An antibody Fv against a PemK-like protein

At the heart of this site sat an arginine of the target, met by tyrosine, aspartate, asparagine and leucine from the antibody's VL. The target was a PemK-like protein from Actinomycetes. Every structure and binding change described here was computed, and none was measured.

The target sequence: MSTAEPLAQGSIVWVEFDSRQEQGGRRPAVIVAGDDYLEVVNTRLIVVPVTSVDRGWPSRVEVTGGDLGQPSWAMTEQIRTVSRSRVVDRAGSVDAVTLRQIRTWVRDFLDRAIR

The starting Fv: VH: QVQLVQSGAEVKKPGSSVKVSCKASGGTFRDDNISWVRQAPGQGLEWMGWIWTDSGNTNYAQKFQGRVIITADESSNTAYMELNSLKSEDTAVYYCAKRGYEQLGSRNYIATTQLHIWGQGTMVTVSS VL: DIVLTQTPLSLPVSLGDQASISCRSSQSLLRDFFYNDLHWYLQKPGQSPKLLIYKISNRASGVPDRFSGSGSGTDFTLKISRVEAEDLGVYFCSQYDNSLKYTFGAGTKLELK

Predicted structure:
């Protein structure tokens, strides 16, 4: 029986992405939606997908924490919404440092030009 | 407690098409994944494809790509599987099957991948 | 596509025997990231398949504890510690992979000697 930990910002989840999209199939992702969103919007999540491929891009934040069991990077430039019905498993949560870095990149993409 | 009730048996000629229905009873299709699986007489199970009932997105086994069309009608709580260009080898029992969910706390759930609930099956016989 | 090979295809038993059924995948079910999504179903004569074991070792609701599943990577096993008459039928392993497709093994028929 799973521990009854709720999904929260920073949770690592396994998600079924549409196979016809880039980065399709079943992949890990980090929830970036905040608590207010998660409480109000009960059908969707806002996530960044995770890859096992190190491309060396600054926007690809190395995942620390959680239970993925191999080096992984959050693709902050590929933020997307997914239906909660596509979450098929979970793998812990990223560390606070990782979460802060992910949030900073996502915010900067929306608010400011990257130099 | 959702049950899946399928349409009745059909006899078809080669070259024709069949459309089998799968209706939810005791619940509704909302964000459900419905698979179609067939079984020829005396043979094993063969997955054909699935549909997400909310978006209409499908995924098909390569063997059936181009011949199978899976659809869903949310207003009638019914999923459909249409198989075209029938051959005698398509004689089989056709099942629909639904994935389940595992509850996480009061407001969260994990969609599972095992096929938890199965319809009763629809025999389709293809003969000259 | 991932091919699941079940052995044996037919397993004659006496009631009370221990039974063991093997399922071997053509590729490791640990592709890209660790994820073990192998399931077992029992189909009794004239019935739809019913879920027996999910995610390798978890028994479905109502499944007796004489059933157990184990394995990892490419090799998976279903065991029945003491076969009862209600256990007779065809056992299928199944997997769901990261390309979002199911496949099934060919089945193992558990039948009386």
């Amino acid at each position: 029986m799973s521990t009854a930990e709720p999904l929260a910002q920073g949770s690592i989840v396994w998600v079924e992405f549409d196979s016809r999209q880039e980065q399709g199939g079943r992949r890990p992702a980090v929830i970036v939606a905040g608590d207010d969103y998660l409480e109000v919007v009960n059908t969707r999540l806002i996530v960044v997908p995770v890859t096992s491929v190190d491309r060396g891009w600054p926007s690809r934040v190395e995942v620390t924490g959680g239970d993925l069991g191999q080096p992984s990077w959050a693709m902050t430039e590929q933020i997307r919404t997914v239906s909660r019905s596509r979450v098929v498993d979970r793998a812990g949560s990223v560390d606070a440092v990782t979460l802060r870095q992910i949030r900073t990149w996502v915010r900067d993409f929306l608010d400011r030009a990257i130099r | 407690q959702v049950q899946l009730v399928q349409s009745g048996a059909e006899v078809k000629k080669p070259g024709s098409s069949v459309k089998v229905s799968c209706k939810a009873s005791g619940g509704t299709f909302r964000d459900d994944n419905i698979s179609w699986v067939r079984q020829a007489p005396g043979q094993g199970l063969e997955w054909m494809g699935w549909i997400w009932t909310d978006s209409g997105n499908t995924n098909y086994a390569q063997k059936f790509q181009g011949r199978v069309i899976i659809t869903a009608d949310e207003s009638s709580n019914t999923a459909y599987m249409e198989l075209n260009s029938l051959k005698s080898e398509d004689t089989a029992v056709y099942y629909c099957a639904k994935r389940g969910y595992e509850q996480l706390g009061s407001r969260n759930y994990i969609a599972t991948t095992q096929l938890h609930i199965w319809g009763q099956g629809t025999m389709v016989t293809v003969s000259s | 596509d991932i091919v699941l090979t079940q052995t044996p295809l037919s397993l004659p038993v006496s009631l009370g025997d221990q039974a063991s059924i093997s399922c071997r995948s053509s590729q490791s079910l640990l592709r890209d990231f660790f994820y073990n999504d192998l399931h077992w179903y029992l189909q009794k004569p004239g019935q739809s398949p019913k879920l027996l074991i999910y995610k390798i070792s978890n028994r479905a609701s109502g499944v007796p504890d004489r059933f157990s599943g184990s394995g990892s990577g490419t090799d998976f096993t279903l065991k029945i510690s003491r076969v009862e008459a209600e256990d007779l039928g065809v056992y299928f392993c199944s997997q769901y992979d990261n390309s979002l497709k199911y496949t099934f093994g060919a089945g193992t028929k558990l039948e009386l000697k």

Numbering runs sequentially along each chain. Antibody residues carry VH or VL, and all others belong to the target. That arginine was Arg26, while VH lay along the stretch from Ser85 to Arg90. Each mutant was compared with the template, meaning the best design up to that point.

With VH arginine 107 to asparagine and VL tyrosine 54 to phenylalanine, predicted affinity improved over the starting design. In CDR-H3, the arginine had only grazed Glu39 and Asn42. The shorter asparagine rested on Asn42 and hydrogen-bonded to the Glu39 backbone, while its own backbone bonded to Arg84. VL position 54, in the framework, made no lasting contact either way. The VH edit was the likelier cause, though it was never tested alone. Both edits entered the template.

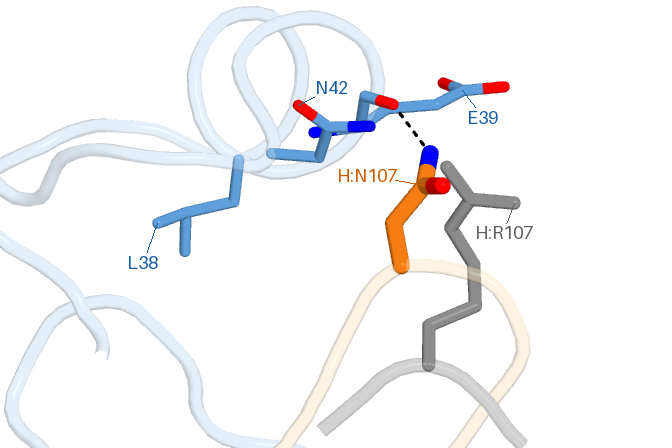
VH arginine 107 to asparagine near Leu38, Glu39 and Asn42, with the old side chain gray, the new one orange and the target blue. Here and below, any dashes link polar atoms that lie close in one sampled model; the text follows the consensus of the predictions, so the two can differ.

As a result of VH threonine 113 to serine and VL phenylalanine 33 to tyrosine, predicted affinity decreased. Serine, a methyl group smaller, lost the threonine's packing on Val88. The tyrosine, in CDR-L1, kept the ring's contacts and added hydrogen bonds to the backbone of Thr51 and Ser52. The lost packing may have outweighed them.

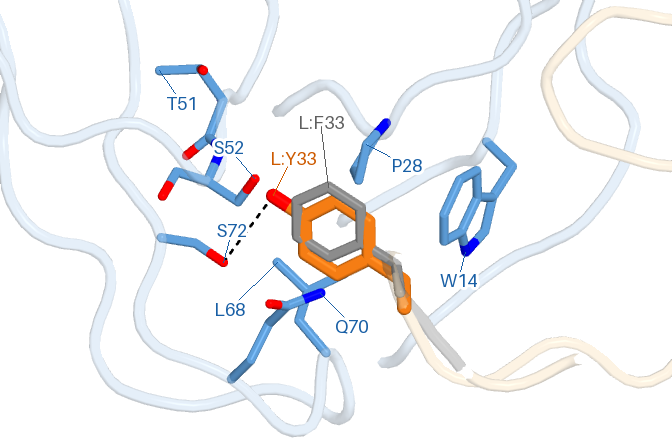
VL phenylalanine 33 to tyrosine among Trp14, Pro28, Thr51, Ser52, Leu68, Gln70 and Ser72.

The mutant combining VH aspartate 31 to lysine, tyrosine 101 to tryptophan and tyrosine 109 to tryptophan showed far poorer predicted binding. The original residues had lain against Ser85 and Arg84, but the mutant could not be placed reliably. Added bulk, or positive charge near the target's arginines, might have been responsible.

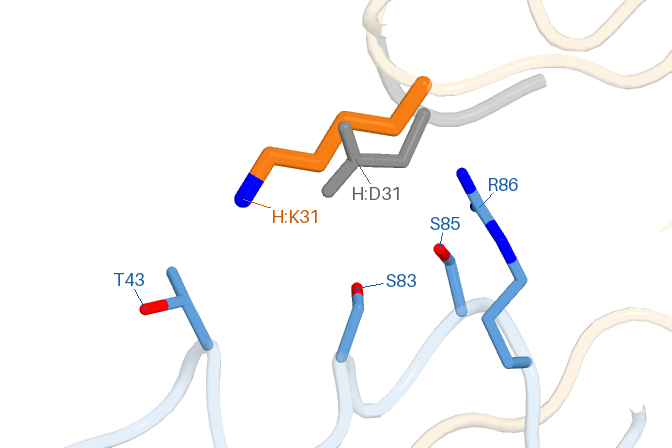
VH aspartate 31 to lysine near Thr43, Ser83, Ser85 and Arg86.

Under VH aspartate 54 to leucine, VH leucine 104 to histidine and VL asparagine 98 to histidine, the modelled interface became much weaker. The old side chains had supplied, respectively, a salt bridge to Arg86, packing on Leu7 and Arg90, and hydrogen bonding to Arg26. The new binding geometry was too uncertain to single out a cause.

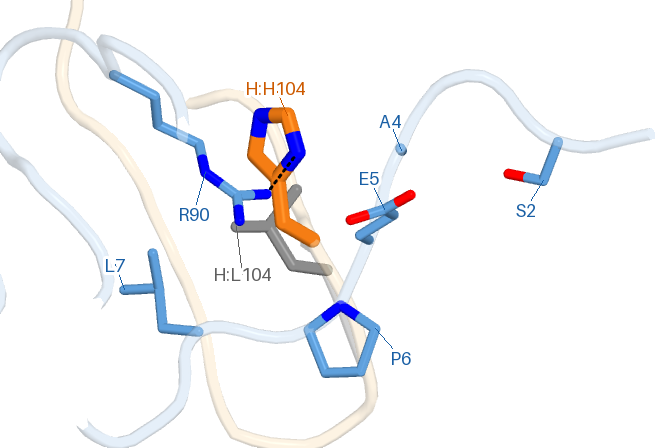
VH leucine 104 to histidine near Ala4, Pro6, Leu7 and Arg90.

Against the target, VH tryptophan 52 to phenylalanine made for an essentially unchanged binder in the prediction. The smaller CDR-H2 ring still lay on Ser85 and Arg86. VH Asp31 gained hydrogen bonds to Ser83 and Ser85, while VH Asp54 lost its bridge to Arg86. The template stayed as it was.

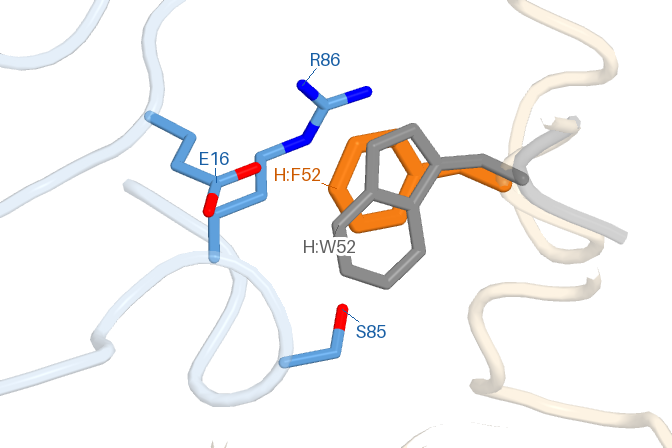
VH tryptophan 52 to phenylalanine beside Glu16, Ser85 and Arg86.

With VH tyrosine 109 to aspartate, predicted affinity diminished. The ring had packed against Arg84, which the short aspartate hardly reached. An opposite charge was apparently no substitute for a broad surface along the arginine.

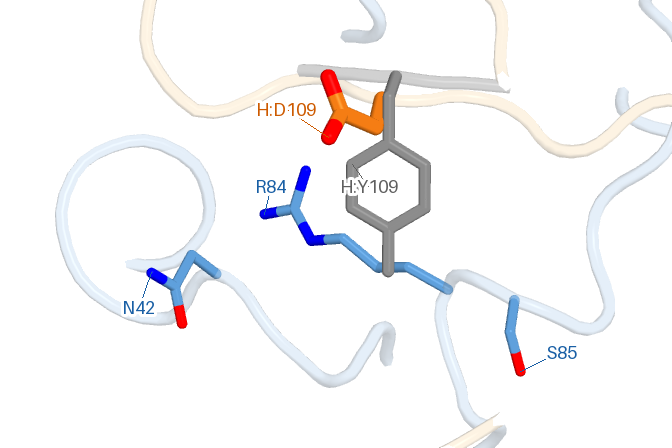
VH tyrosine 109 to aspartate near Asn42, Arg84 and Ser85.

As a result of VH tryptophan 52 to glutamate, VH arginine 99 to asparagine and VL tyrosine 96 to lysine, computed affinity fell. The glutamate traded ring packing for polar bonds to Ser85 and Arg86. The salt bridge to Glu16 passed from VH Arg99 to the new VL lysine, and backbone hydrogen bonds from CDR-L3 to Arg26 disappeared. New charge pairs seemingly did not repay these losses.

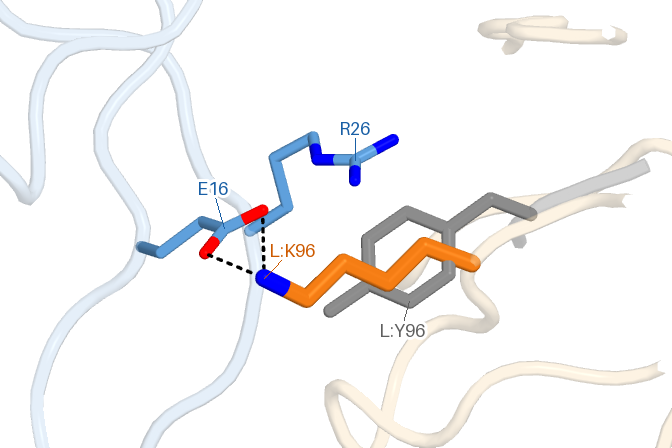
VL tyrosine 96 to lysine beside Glu16 and Arg26.

The mutant carrying VH tryptophan 52 to phenylalanine, VH asparagine 57 to aspartate and VL phenylalanine 34 to glycine showed better predicted binding. The asparagine had merely brushed Asp18. The aspartate, despite that nearby like charge, formed a salt bridge with Arg86, which VH Asp54 gave up. The glycine removed a ring that had scarcely met Trp14 and Leu68. VH Phe52 packed as before and had been neutral alone, so the gain probably involved the other edits. All three joined the template.

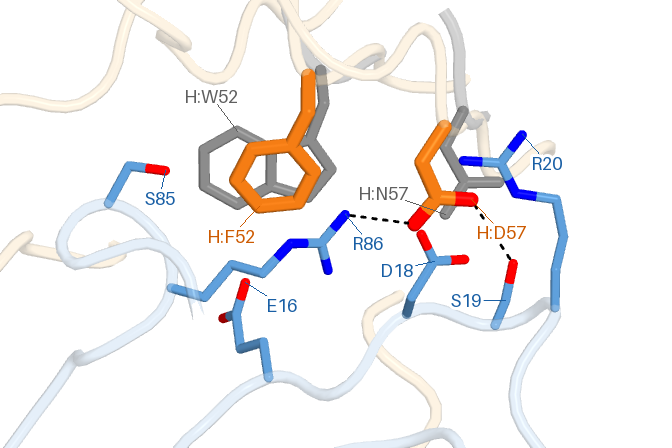
VH asparagine 57 to aspartate and tryptophan 52 to phenylalanine near Glu16, Asp18, Arg20, Ser85 and Arg86.

Under VL phenylalanine 33 to tyrosine, tyrosine 96 to histidine and leucine 100 to proline, the modelled interface became neither stronger nor weaker. The new tyrosine hydrogen-bonded to Ser72. The histidine kept a hydrogen bond to Glu16 but lost the packing there, and the proline abandoned the leucine's contacts with Glu16, Gly25 and Arg26. Gains and losses may have cancelled, and the template was unchanged.

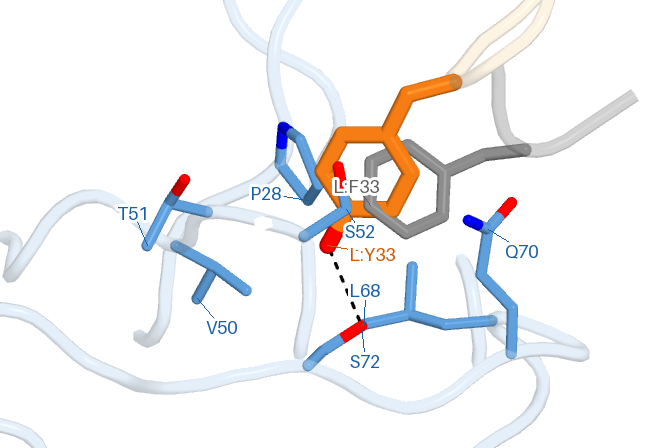
VL phenylalanine 33 to tyrosine near Pro28, Thr51, Ser52, Gln70 and Ser72, with the old binder laid onto the new pose.

On its own, VL phenylalanine 33 to tyrosine made for a better predicted binder. The ring left Trp14 and Leu68, packed on Pro28, Thr51, Ser52 and Gln70, and offered its hydroxyl to Ser72. A polar tip plausibly suited this serine- and threonine-lined patch, and the companion edits had probably masked that benefit earlier. The tyrosine entered the template.

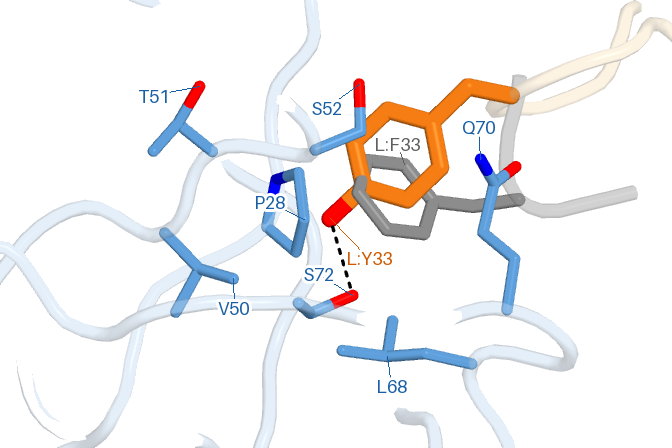
VL phenylalanine 33 to tyrosine among Pro28, Thr51, Ser52, Gln70 and Ser72.

With VH tyrosine 109 to leucine, predicted affinity dropped below the template's. The tyrosine had covered Arg84 and hydrogen-bonded to the Asn42 backbone, and leucine did neither. Together with the aspartate result, this suggested that the position needed tyrosine's reach and flat face.

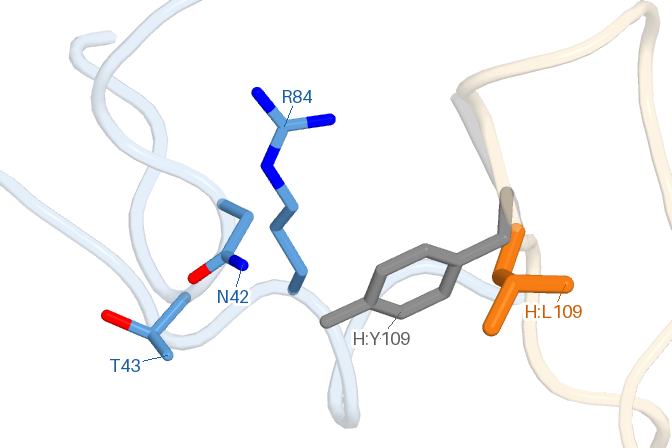
VH tyrosine 109 to leucine near Asn42, Thr43 and Arg84.

As a result of VL tyrosine 33 to phenylalanine and glycine 34 to methionine, predicted affinity decreased. The ring regained Trp14 and Leu68 but lost the hydrogen bond to Ser72. The methionine found no steady partner, and neighbouring VL Tyr35 lost its hydrogen bonds to Arg26. The result was consistent with a useful hydroxyl, though the methionine may have contributed.

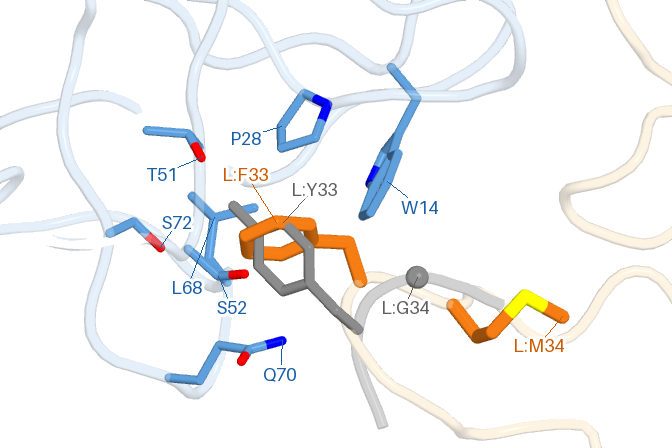
VL tyrosine 33 to phenylalanine and glycine 34 to methionine near Trp14, Pro28, Leu68 and Ser72.

The mutant with VH aspartate 31 to alanine, aspartate 57 to asparagine and leucine 104 to phenylalanine showed poorer predicted binding. Alanine gave up the hydrogen bonds to Ser83 and Ser85, and asparagine the salt bridges to Arg20 and Arg86. Phenylalanine kept Leu7 and Arg90 but lost Ala4. The missing carboxylates seemed the likeliest cause, although neither was removed alone.

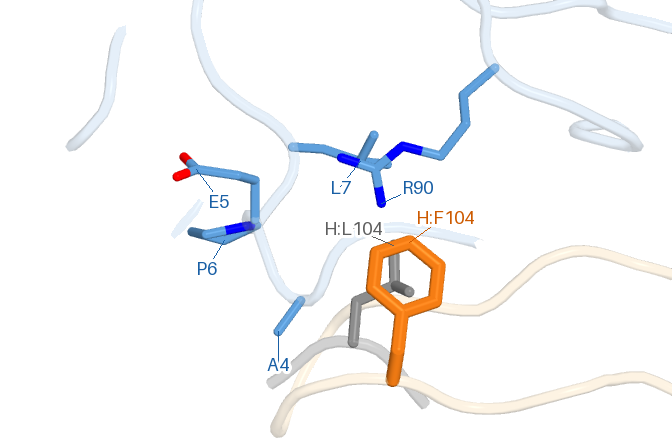
VH leucine 104 to phenylalanine near Ala4, Pro6, Leu7 and Arg90.

Under VH threonine 113 to phenylalanine, the modelled interface became much weaker. The ring kept the contact with Val88 and reached Arg26, but VH Tyr101 and VH Ala111 came off Ser85, and VL Tyr35 lost its backbone bond to Arg26. The extra bulk appeared to unsettle its surroundings.

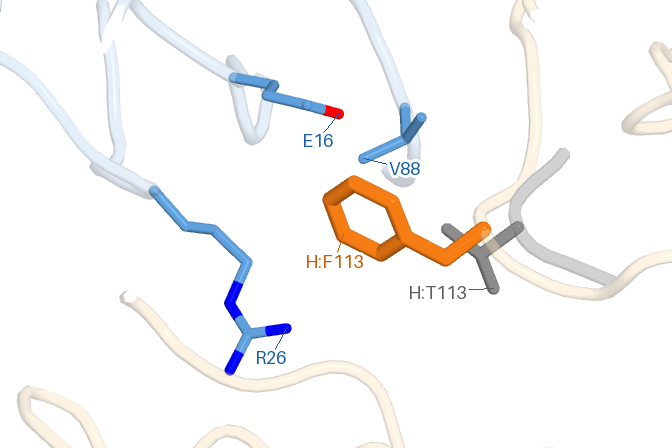
VH threonine 113 to phenylalanine beside Glu16, Arg26 and Val88.

Against the target, VH leucine 104 to glutamate made for a worse predicted binder. The leucine had nestled against Ala4, Leu7 and Arg90, whereas the glutamate held no contact, even with the arginine. This patch seemed to call for a nonpolar side chain.

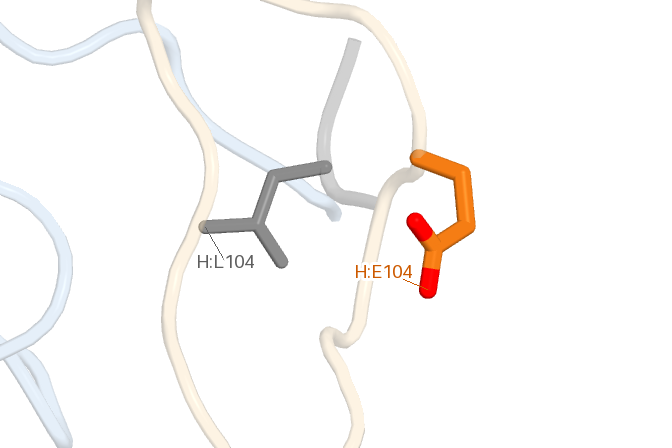
VH leucine 104 to glutamate, with the old binder laid onto the new pose and no target residue close enough to draw.

With VH threonine 113 to arginine, predicted affinity diminished greatly. The arginine still packed on Val88 and added a hydrogen bond to its backbone, yet VH Tyr101 again left Ser85 and CDR-L1 contacts shifted. As with phenylalanine, a large side chain probably did not fit, and positive charge near Arg26 may have added to the cost.

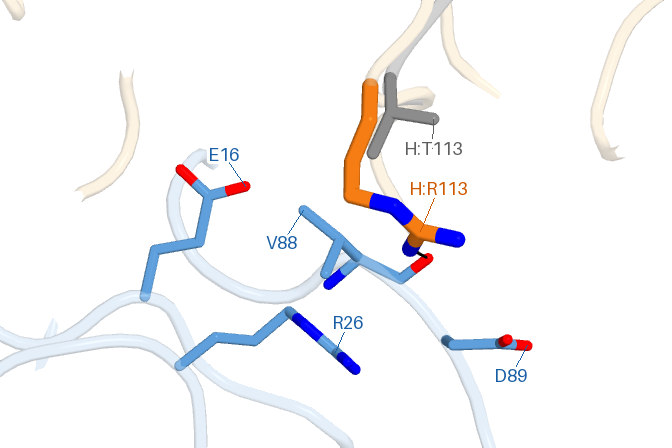
VH threonine 113 to arginine beside Glu16, Arg26, Val88 and Asp89.

The best design was therefore the template that gained VL Tyr33. It also carried VH Phe52, Asp57 and Asn107, and VL Gly34 and Phe54. It was predicted to bind far better than the starting Fv, with a confidently modelled interface.

Its sequence: VH: QVQLVQSGAEVKKPGSSVKVSCKASGGTFRDDNISWVRQAPGQGLEWMGWIFTDSGDTNYAQKFQGRVIITADESSNTAYMELNSLKSEDTAVYYCAKRGYEQLGSNNYIATTQLHIWGQGTMVTVSS VL: DIVLTQTPLSLPVSLGDQASISCRSSQSLLRDYGYNDLHWYLQKPGQSPKLLIFKISNRASGVPDRFSGSGSGTDFTLKISRVEAEDLGVYFCSQYDNSLKYTFGAGTKLELK

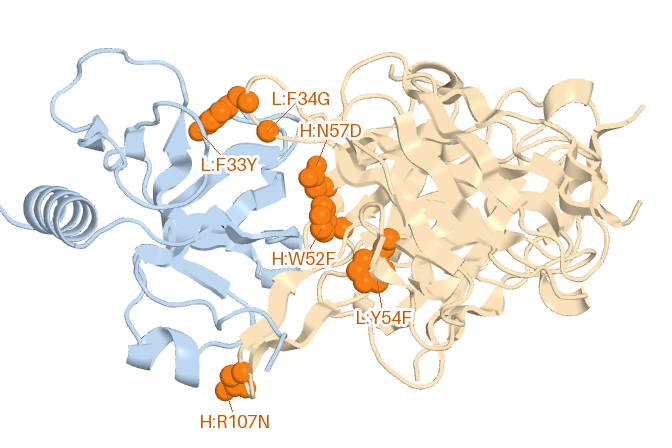
The whole final complex, with the target pale blue, the binder pale orange and the side chains that differ from the start as orange spheres.

In CDR-H3, the predictions favored nonpolar leucine at VH 104 against Leu7, tyrosine at VH 109 along Arg84, and compact threonine at VH 113 on Val88. Less certainly, since these changed only alongside other edits, they favored asparagine at VH 107 by Glu39, and aspartates at VH 31 by Ser83 and Ser85 and at VH 57 by Arg20 and Arg86. Either phenylalanine or tryptophan served at VH 52. In VL, they favored tyrosine at 33 reaching Ser72, in designs where VL Tyr35, Asp37, Asn98 and Leu100 surrounded Arg26, and VH Arg99 and VL Tyr96 held Glu16. They argued against bulk at VH 113, a smaller side chain at VH 109, and trading good packing for a charge merely because an opposite charge lay nearby.